One arginine stood apart at this site: it sat on a strand, beside a surface built mostly from helices. It belonged to our target, molybdopterin adenylyltransferase from Eggerthellales, and facing it was a 65-residue minibinder. All the structures and outcomes here were model predictions, with no experiment behind them.

The target: MKFAIITCSDTRTLETDTAGNVLEELIAEKGWTCVSHVVTTDERSLIAQAIVTACGRFEADIVITCGGTGLSPRDVTPEATEDVCDRPVPGIAEGMRAYSMKFTNRAMLSRAMCMQRGKTLVINFPGSEKAVRENWEAVNEVLEHALAMMDGQGH

The starting binder: MKSRREQIEAVLDSPGDDPDERNAEVFRIANAGEKAGDPEMARIYKELARLPGFDPEAIRAILAQ

Predicted starting complex, target first:
């Protein structure tokens, strides 16, 4: 499986993106490939553009965003995701929140989404290293099956 | 003053730009126009969002509609 990582942060650079770097490690541990890892600011149009580029030019099977899922006016990752995706996958986002509730009730404040864009699955993660590990644990085992379901649409 | 359509065309015509920064600027112009109530930019933003990738020829085809 091919993954793209998009960190959404006003303050991080690629060199300081600890959450994104952890996610690269977790992907590699499963024997999967990270085809792109970028950092963009918390601007709706920039996040949207990064998702489209990950899906098209990099041909990612799965796009994971890191950050921008909270309640701040600058937290716009879910809206950028909706701008460029086709269909919601609410069960993945619900599963991630349910898993995170085991560790903190602040998980109910997450506006993270999961959506399909064509044959690509786009998943919003929170921006901390700890949250990345927790959300990865919640979803990693269903990702291959999800892609198989998406590929079955044409035949 | 350049219209938003002309601004997007100018971005596409800029030689030597980073393709990702160029594409982000196109998206930014269209999104700003949509927020300002510009119906042409709202259409362009929606069509840009549906592209499989930001190929300049595909972007120009959207503008030509």

On the binder's second helix, Asp20 paired with target Arg57, while Asn23 and Phe27 lay against target Gln49. On its third helix, Tyr45 met target Asp83. The backbones of binder Ala49 and Leu51 hydrogen-bonded to that strand arginine, Arg117.

## Step 1: R28E/Y45R

We began with binder Arg28, which grazed target Ser45 and Leu46, and Tyr45, which leaned on and hydrogen-bonded to target Asp83. With R28E/Y45R made, the binder was predicted to bind worse. No reliable pose emerged, and the two substitutions could not be judged separately.

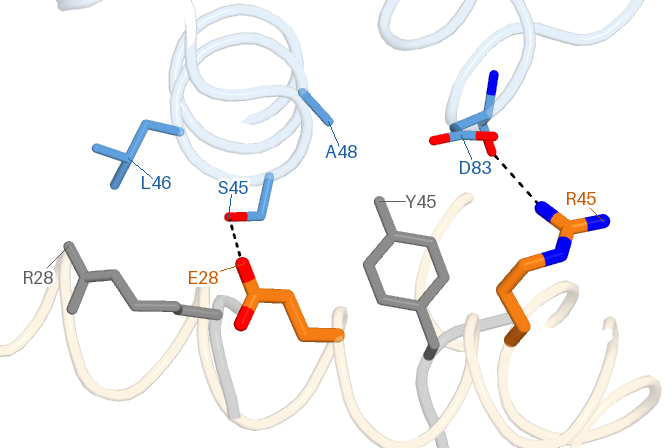
R28E/Y45R, with old side chains in gray, new ones in orange, and target Ser45, Leu46, Ala48 and Asp83 in blue. Each close-up shows one of several predicted models, with close polar atoms joined by dashes; the text follows the consensus of the predictions, so the two can differ.

## Step 2: N23S/K35E

On the binder's second helix, Asn23 rested against target Gln49, while Lys35 had no lasting partner. The thing to know about N23S/K35E was that it greatly strengthened the predicted interaction, becoming the running best. Ser23 still met Gln49, and binder Phe54 lost its hold on target Gln49 and Val52. These contacts did not explain the gain.

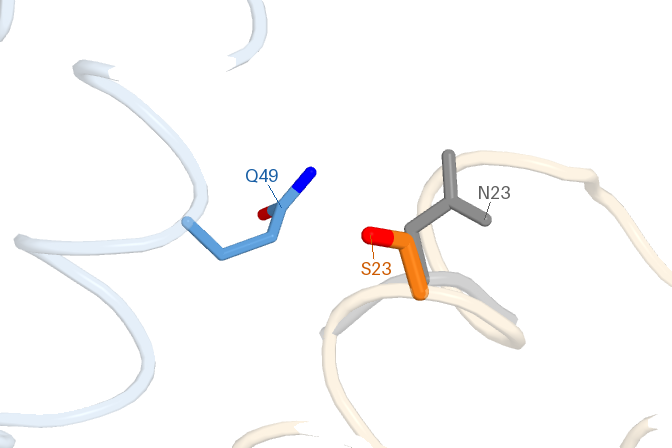
N23S beside target Gln49.

## Step 3: D20S/F27M

Binder Asp20 formed a salt bridge with target Arg57, and Phe27 covered target Ser45, Ala48 and Gln49. Modelling D20S/F27M suggested far poorer binding. The binder could not be placed with confidence, perhaps for want of the charge pair, the flat ring, or both.

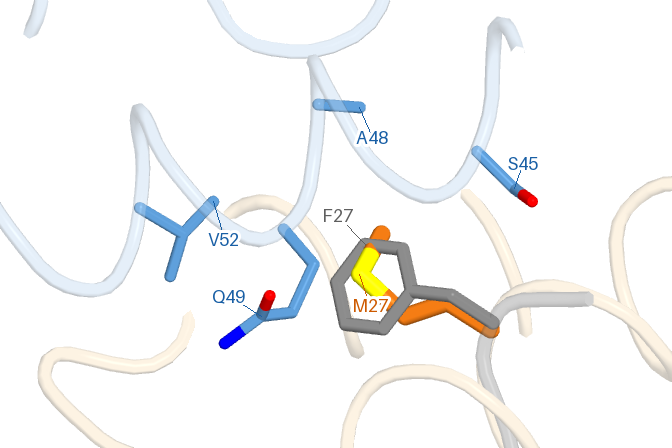
F27M among target Ser45, Ala48, Gln49 and Val52.

## Step 4: R28P/Y45E

Binder Arg28 brushed target Ser45, and Tyr45 still held target Asp83. R28P/Y45E was expected to weaken the complex severely. The pose became uncertain. Proline may have disrupted the second helix, and glutamate may have been repelled by Asp83.

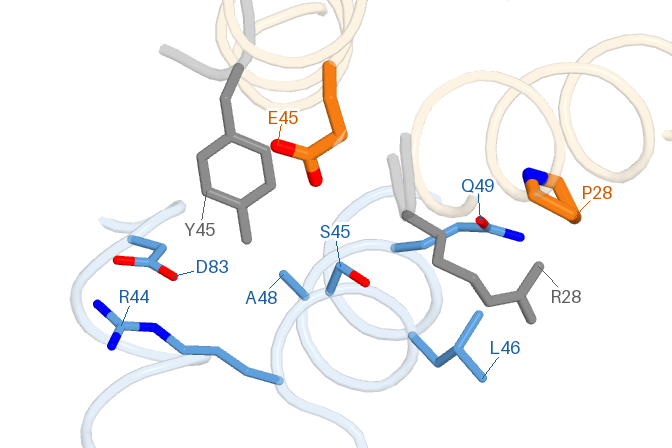
R28P/Y45E near target Ser45, Leu46 and Asp83.

## Step 5: D20H/S23N

This step replaced binder Asp20, the partner of target Arg57, and returned Ser23, against target Gln49, to asparagine. There was reason to expect much weaker binding from D20H/S23N. No dependable pose remained. Histidine lacked the negative charge for the salt bridge, though the reversal at position 23 could also have mattered.

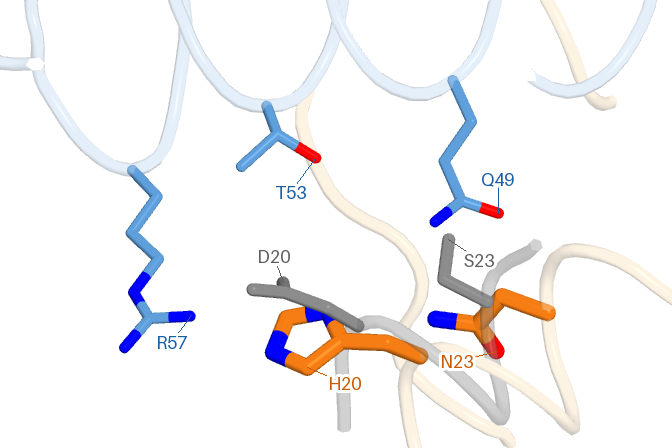
D20H/S23N with target Gln49, Thr53 and Arg57.

## Step 6: A49V/F54I

Ala49, on the binder's third helix, touched target Val84 and bonded through its backbone to Arg117; Phe54, in the following loop, had no stable contact. A49V/F54I made predicted binding stronger, and both were carried forward.

Val49 kept alanine's contacts and added target Asp83, while Ile54 reached target Val52. Binder Arg28 also gained a salt bridge to target Glu43 and settled against Leu46. One or both branched side chains probably fitted better around the target's nonpolar valines.

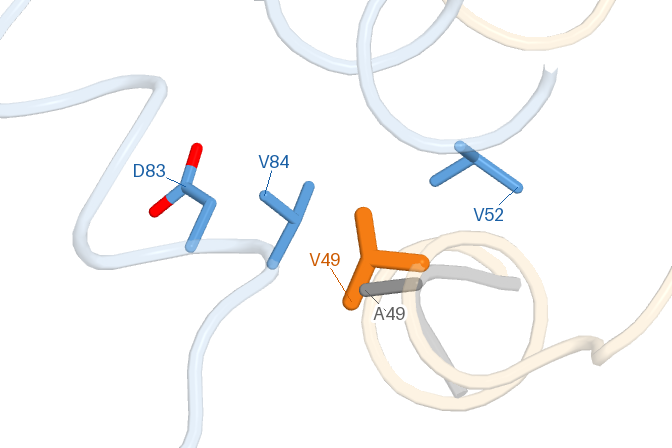
A49V beside target Val52, Asp83 and Val84.

## Step 7: N31T/R50L

Binder Asn31, on the second helix, lay against target Ser45, and Arg50, on the third, skimmed target Arg117. With N31T/R50L in place, the modelled binder bound worse. Both new residues kept those contacts, and binder Glu34 and Glu35 even gained salt bridges to target Arg44, so the contacts left the decline unexplained.

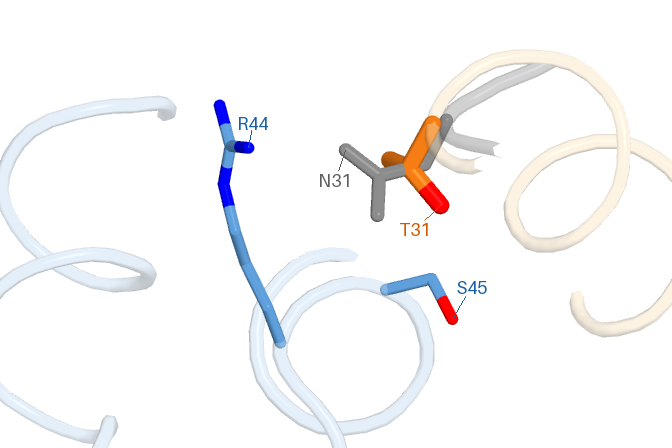
N31T near target Arg44 and Ser45.

## Step 8: F27L/V49N

Binder Phe27 now spanned target Ser45, Ala48, Gln49 and Val52, while Val49 engaged target Asp83, Val84 and Arg117. The point about F27L/V49N was that it sharply weakened the computed interaction. No trustworthy pose was found. Leucine may have covered too little surface, and polar asparagine may have suited Val84 poorly.

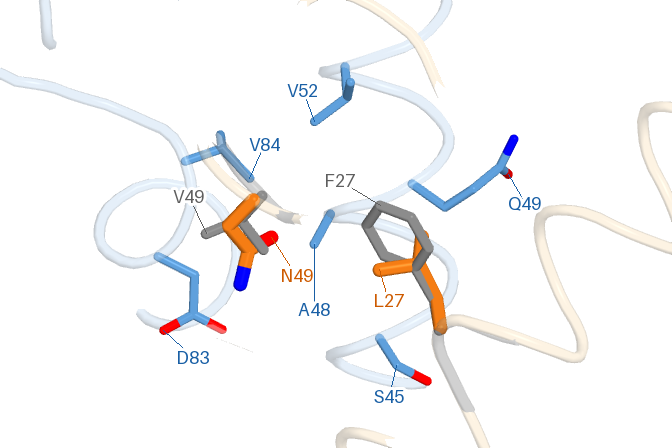
F27L/V49N laid onto the earlier design's pose, with target Gln49, Val52, Asp83 and Val84.

## Step 9: R50Q

Here binder Arg50, only lightly in touch with target Arg117, changed alone. Evaluating R50Q suggested poorer predicted binding. Glutamine kept the same faint contact. Possibly arginine's positive charge had complemented the target's nearby Glu82, Asp83 and Asp86, which would also fit the result with leucine in step 7.

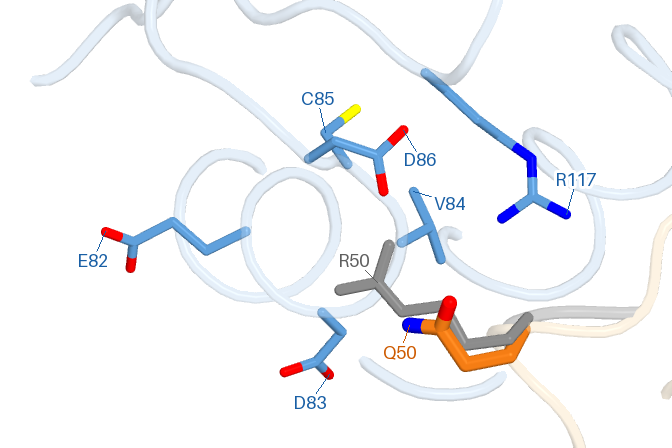
R50Q with target Glu82, Asp83, Asp86 and Arg117.

## Step 10: F27L/Y45D

Two binder rings were replaced: Phe27, lying along the target helix around Gln49, and Tyr45, bonded to target Asp83. F27L/Y45D was expected to leave the complex far weaker. The binder had no convincing placement. Lost aromatic surface and an acid facing Asp83 were both plausible causes.

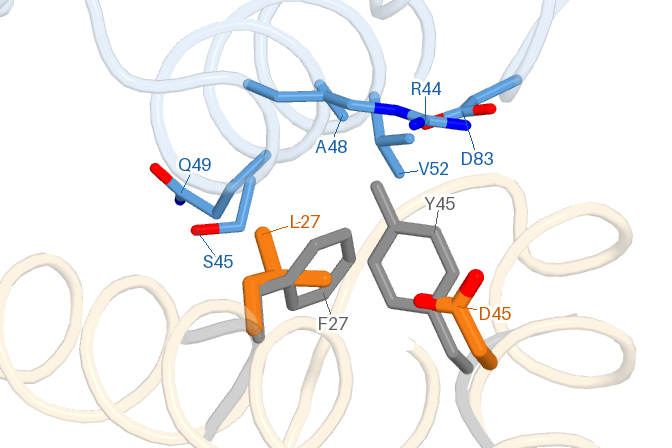
F27L/Y45D laid onto the earlier design's pose, with target Ser45, Gln49 and Asp83.

## Step 11: P19Q/E35P

In the binder's second helix, Pro19 just reached target Arg57, and Glu35 just reached target Arg44. The model gave reason to expect much weaker binding from P19Q/E35P. Neither new residue held a contact, and binder Tyr45 shifted its packing from target Asp83 to Ser45. Relocating a proline may have distorted the helix.

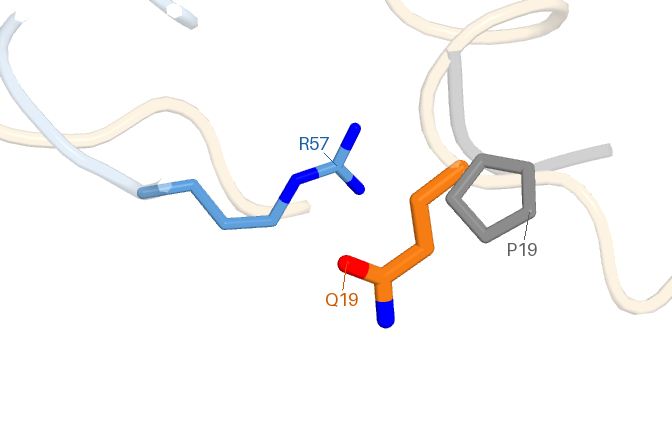
P19Q near target Arg57.

## Step 12: Y45R/R50M

Binder Tyr45 sat against target Asp83, with Arg50 at the fringe of target Arg117. Y45R/R50M made computed binding far weaker. The pose was unresolved. Arginine might have seemed a natural partner for Asp83, but, as in step 1, a design carrying it at position 45 lost ground.

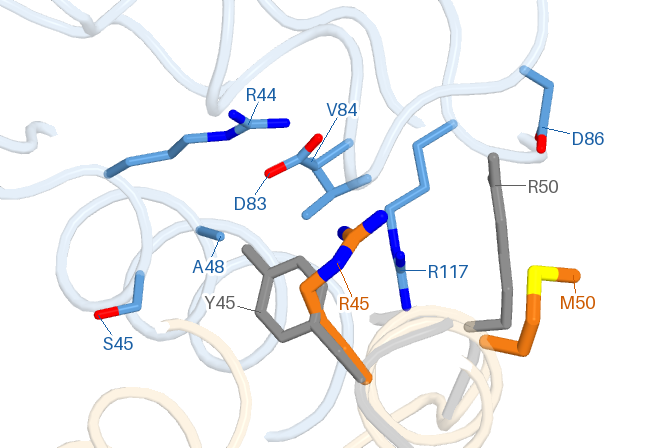
Y45R/R50M laid onto the earlier design's pose, with target Asp83, Asp86 and Arg117.

## Step 13: F27S/Y45L

We returned to binder Phe27, over target Ala48 and Gln49, and Tyr45, on target Asp83. Given F27S/Y45L, the binder was predicted to bind far worse. No clear arrangement emerged. Serine was probably too small to replace a ring, and leucine's side chain offered no hydrogen bond.

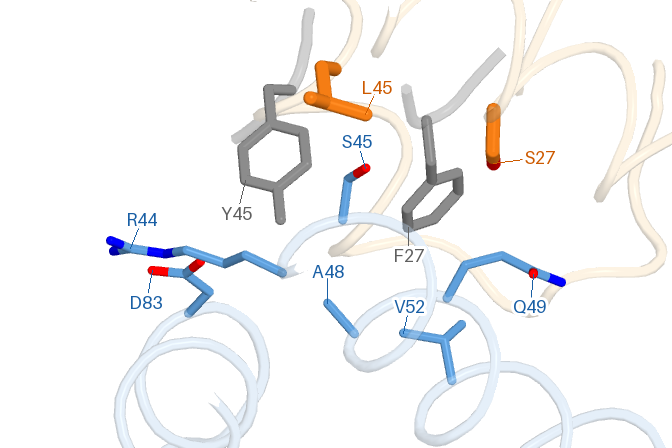
F27S/Y45L among target Ala48, Gln49, Val52 and Asp83.

## Step 14: F27Q/R50L

Binder Phe27 stretched from target Ser45 to Val52, whereas Arg50 merely brushed target Arg117. The news on F27Q/R50L was a greatly weakened modelled interaction. Without a reliable pose, we could only suspect the polar replacement for the ring, the lost charge, or both.

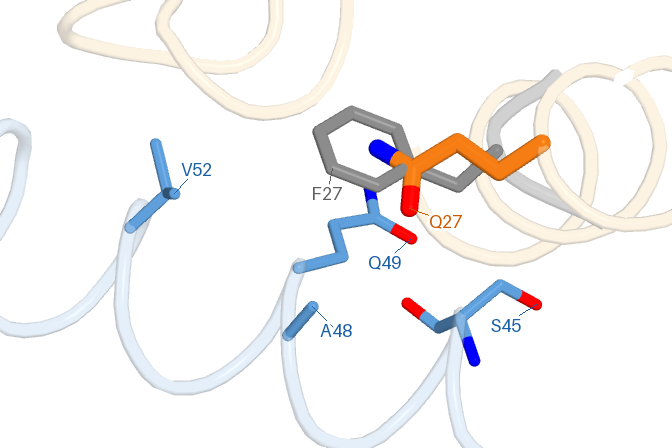
F27Q with target Ser45, Ala48, Gln49 and Val52.

## Step 15: P52E/G53Y

In the binder's loop, Pro52 grazed target Gly56 and Arg117, and Gly53 had no regular partner. Calculations on P52E/G53Y suggested better binding, and it became the running best.

Tyr53 lay on target Gly56 and Arg57, plausibly because glycine left room for a ring, while Glu52 made only glancing contacts. Binder Glu35 gained a salt bridge to target Arg44, and Phe27 let go of target Ala48. Neither substitution was tried alone.

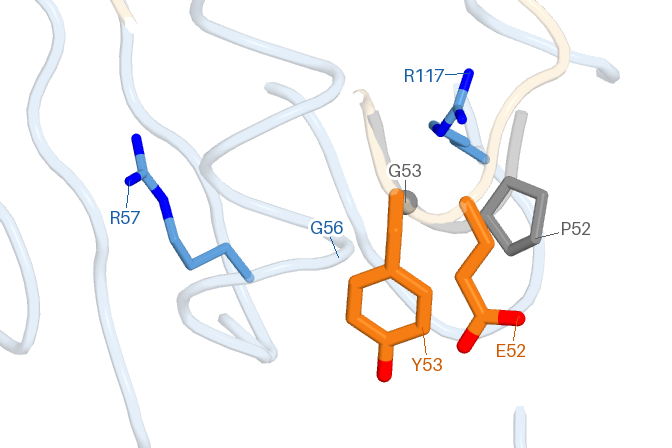
P52E/G53Y beside target Gly56, Arg57 and Arg117.

## Step 16: L51Q/I54S

In the same loop, Leu51 offered its backbone to target Arg117, and Ile54 rested on target Val52. L51Q/I54S was expected to weaken the complex greatly. No credible pose survived. Glutamine could in principle make the same backbone bond, so lost nonpolar packing, within the binder or against Val52, seemed the likelier cause.

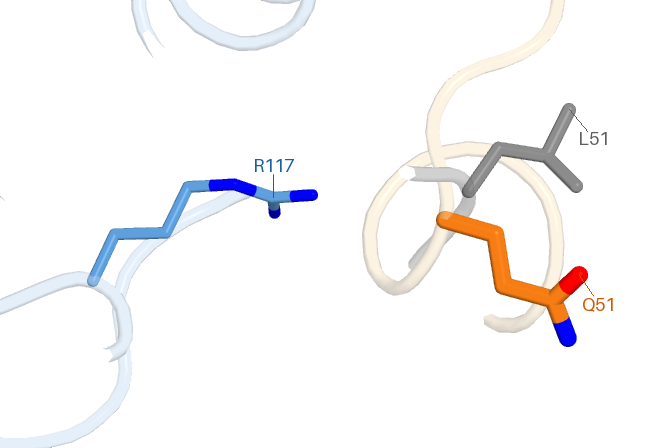
L51Q beside target Arg117.

## Step 17: V49L/E52Q

Binder Val49 met target Asp83, Val84 and Arg117, while Glu52 skimmed target Val52, Gly56, Arg57 and Arg117. There was reason to expect about the same binding from V49L/E52Q, so the running best stayed.

Leu49 kept Asp83 and the backbone bond but lost Val84. Binder Tyr45 and Glu35 parted from target Asp83 and Arg44, while Phe27 gained target Ala48 and Val52. Gains and losses may have cancelled.

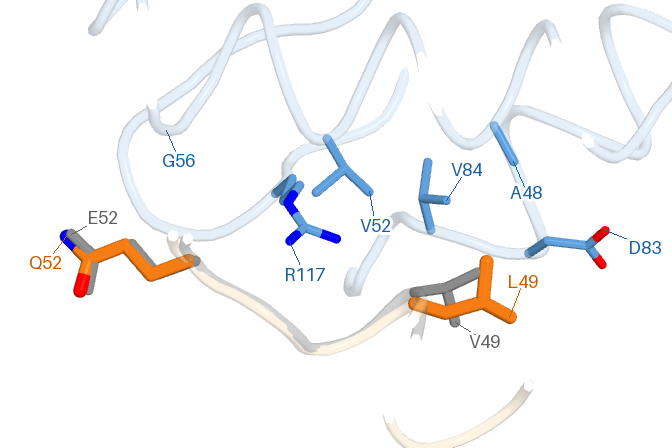
V49L/E52Q with target Val52, Gly56, Asp83, Val84 and Arg117.

## Step 18: N31G

Binder Asn31 pressed against target Ser45. N31G made predicted binding stronger, and it was kept. Gly31 scarcely reached Ser45, so removing the side chain perhaps relieved crowding, which threonine in step 7 would not have done.

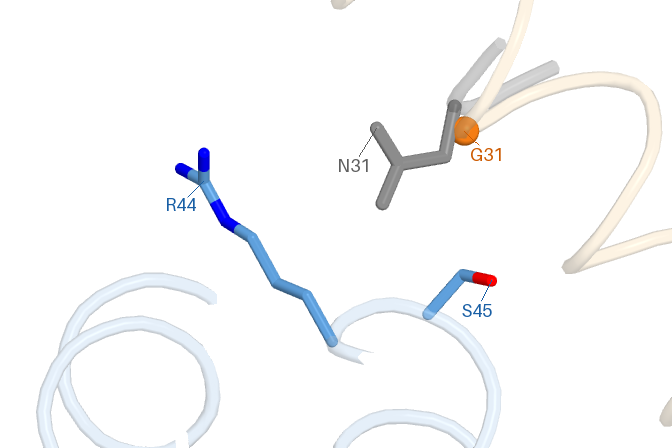
N31G near target Arg44 and Ser45.

## What the predictions favored

The best design carried N23S/N31G/K35E/A49V/P52E/G53Y/F54I and was predicted to bind far better than the start, with a confidently modelled interface.

Its sequence: MKSRREQIEAVLDSPGDDPDERSAEVFRIAGAGEEAGDPEMARIYKELVRLEYIDPEAIRAILAQ

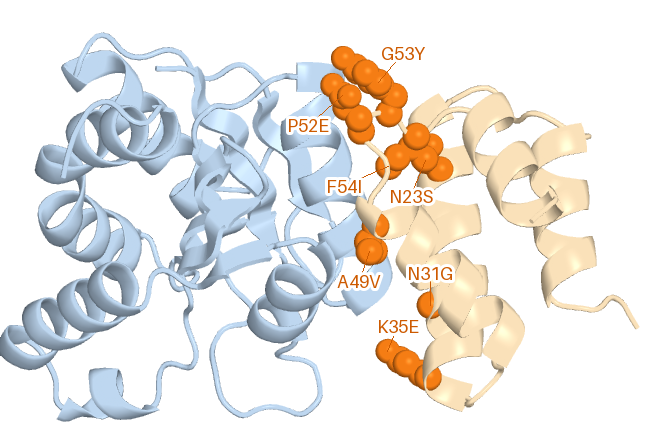
The final complex, with the target pale blue, the binder pale orange, and side chains that differ from the start as orange spheres.

On the binder's second helix, the predictions favored an acid at 20 for target Arg57, serine at 23 and an aromatic ring at 27 around target Gln49, arginine at 28 for target Glu43 and Leu46, and glycine at 31 near target Ser45.

On the third helix and loop, they favored Tyr45 against target Asp83, a nonpolar residue at 49, and arginine at 50, with the backbones of 49 and 51 bonding to target Arg117. Binder Tyr53 over target Gly56 and Arg57, and Ile54 on target Val52, completed the interface.

They disfavored designs that replaced binder Asp20, Phe27 or Tyr45, put proline at 28 or 35, or made 51 and 54 polar. Only R50Q and N31G were examined singly, so the remaining preferences rested on paired substitutions.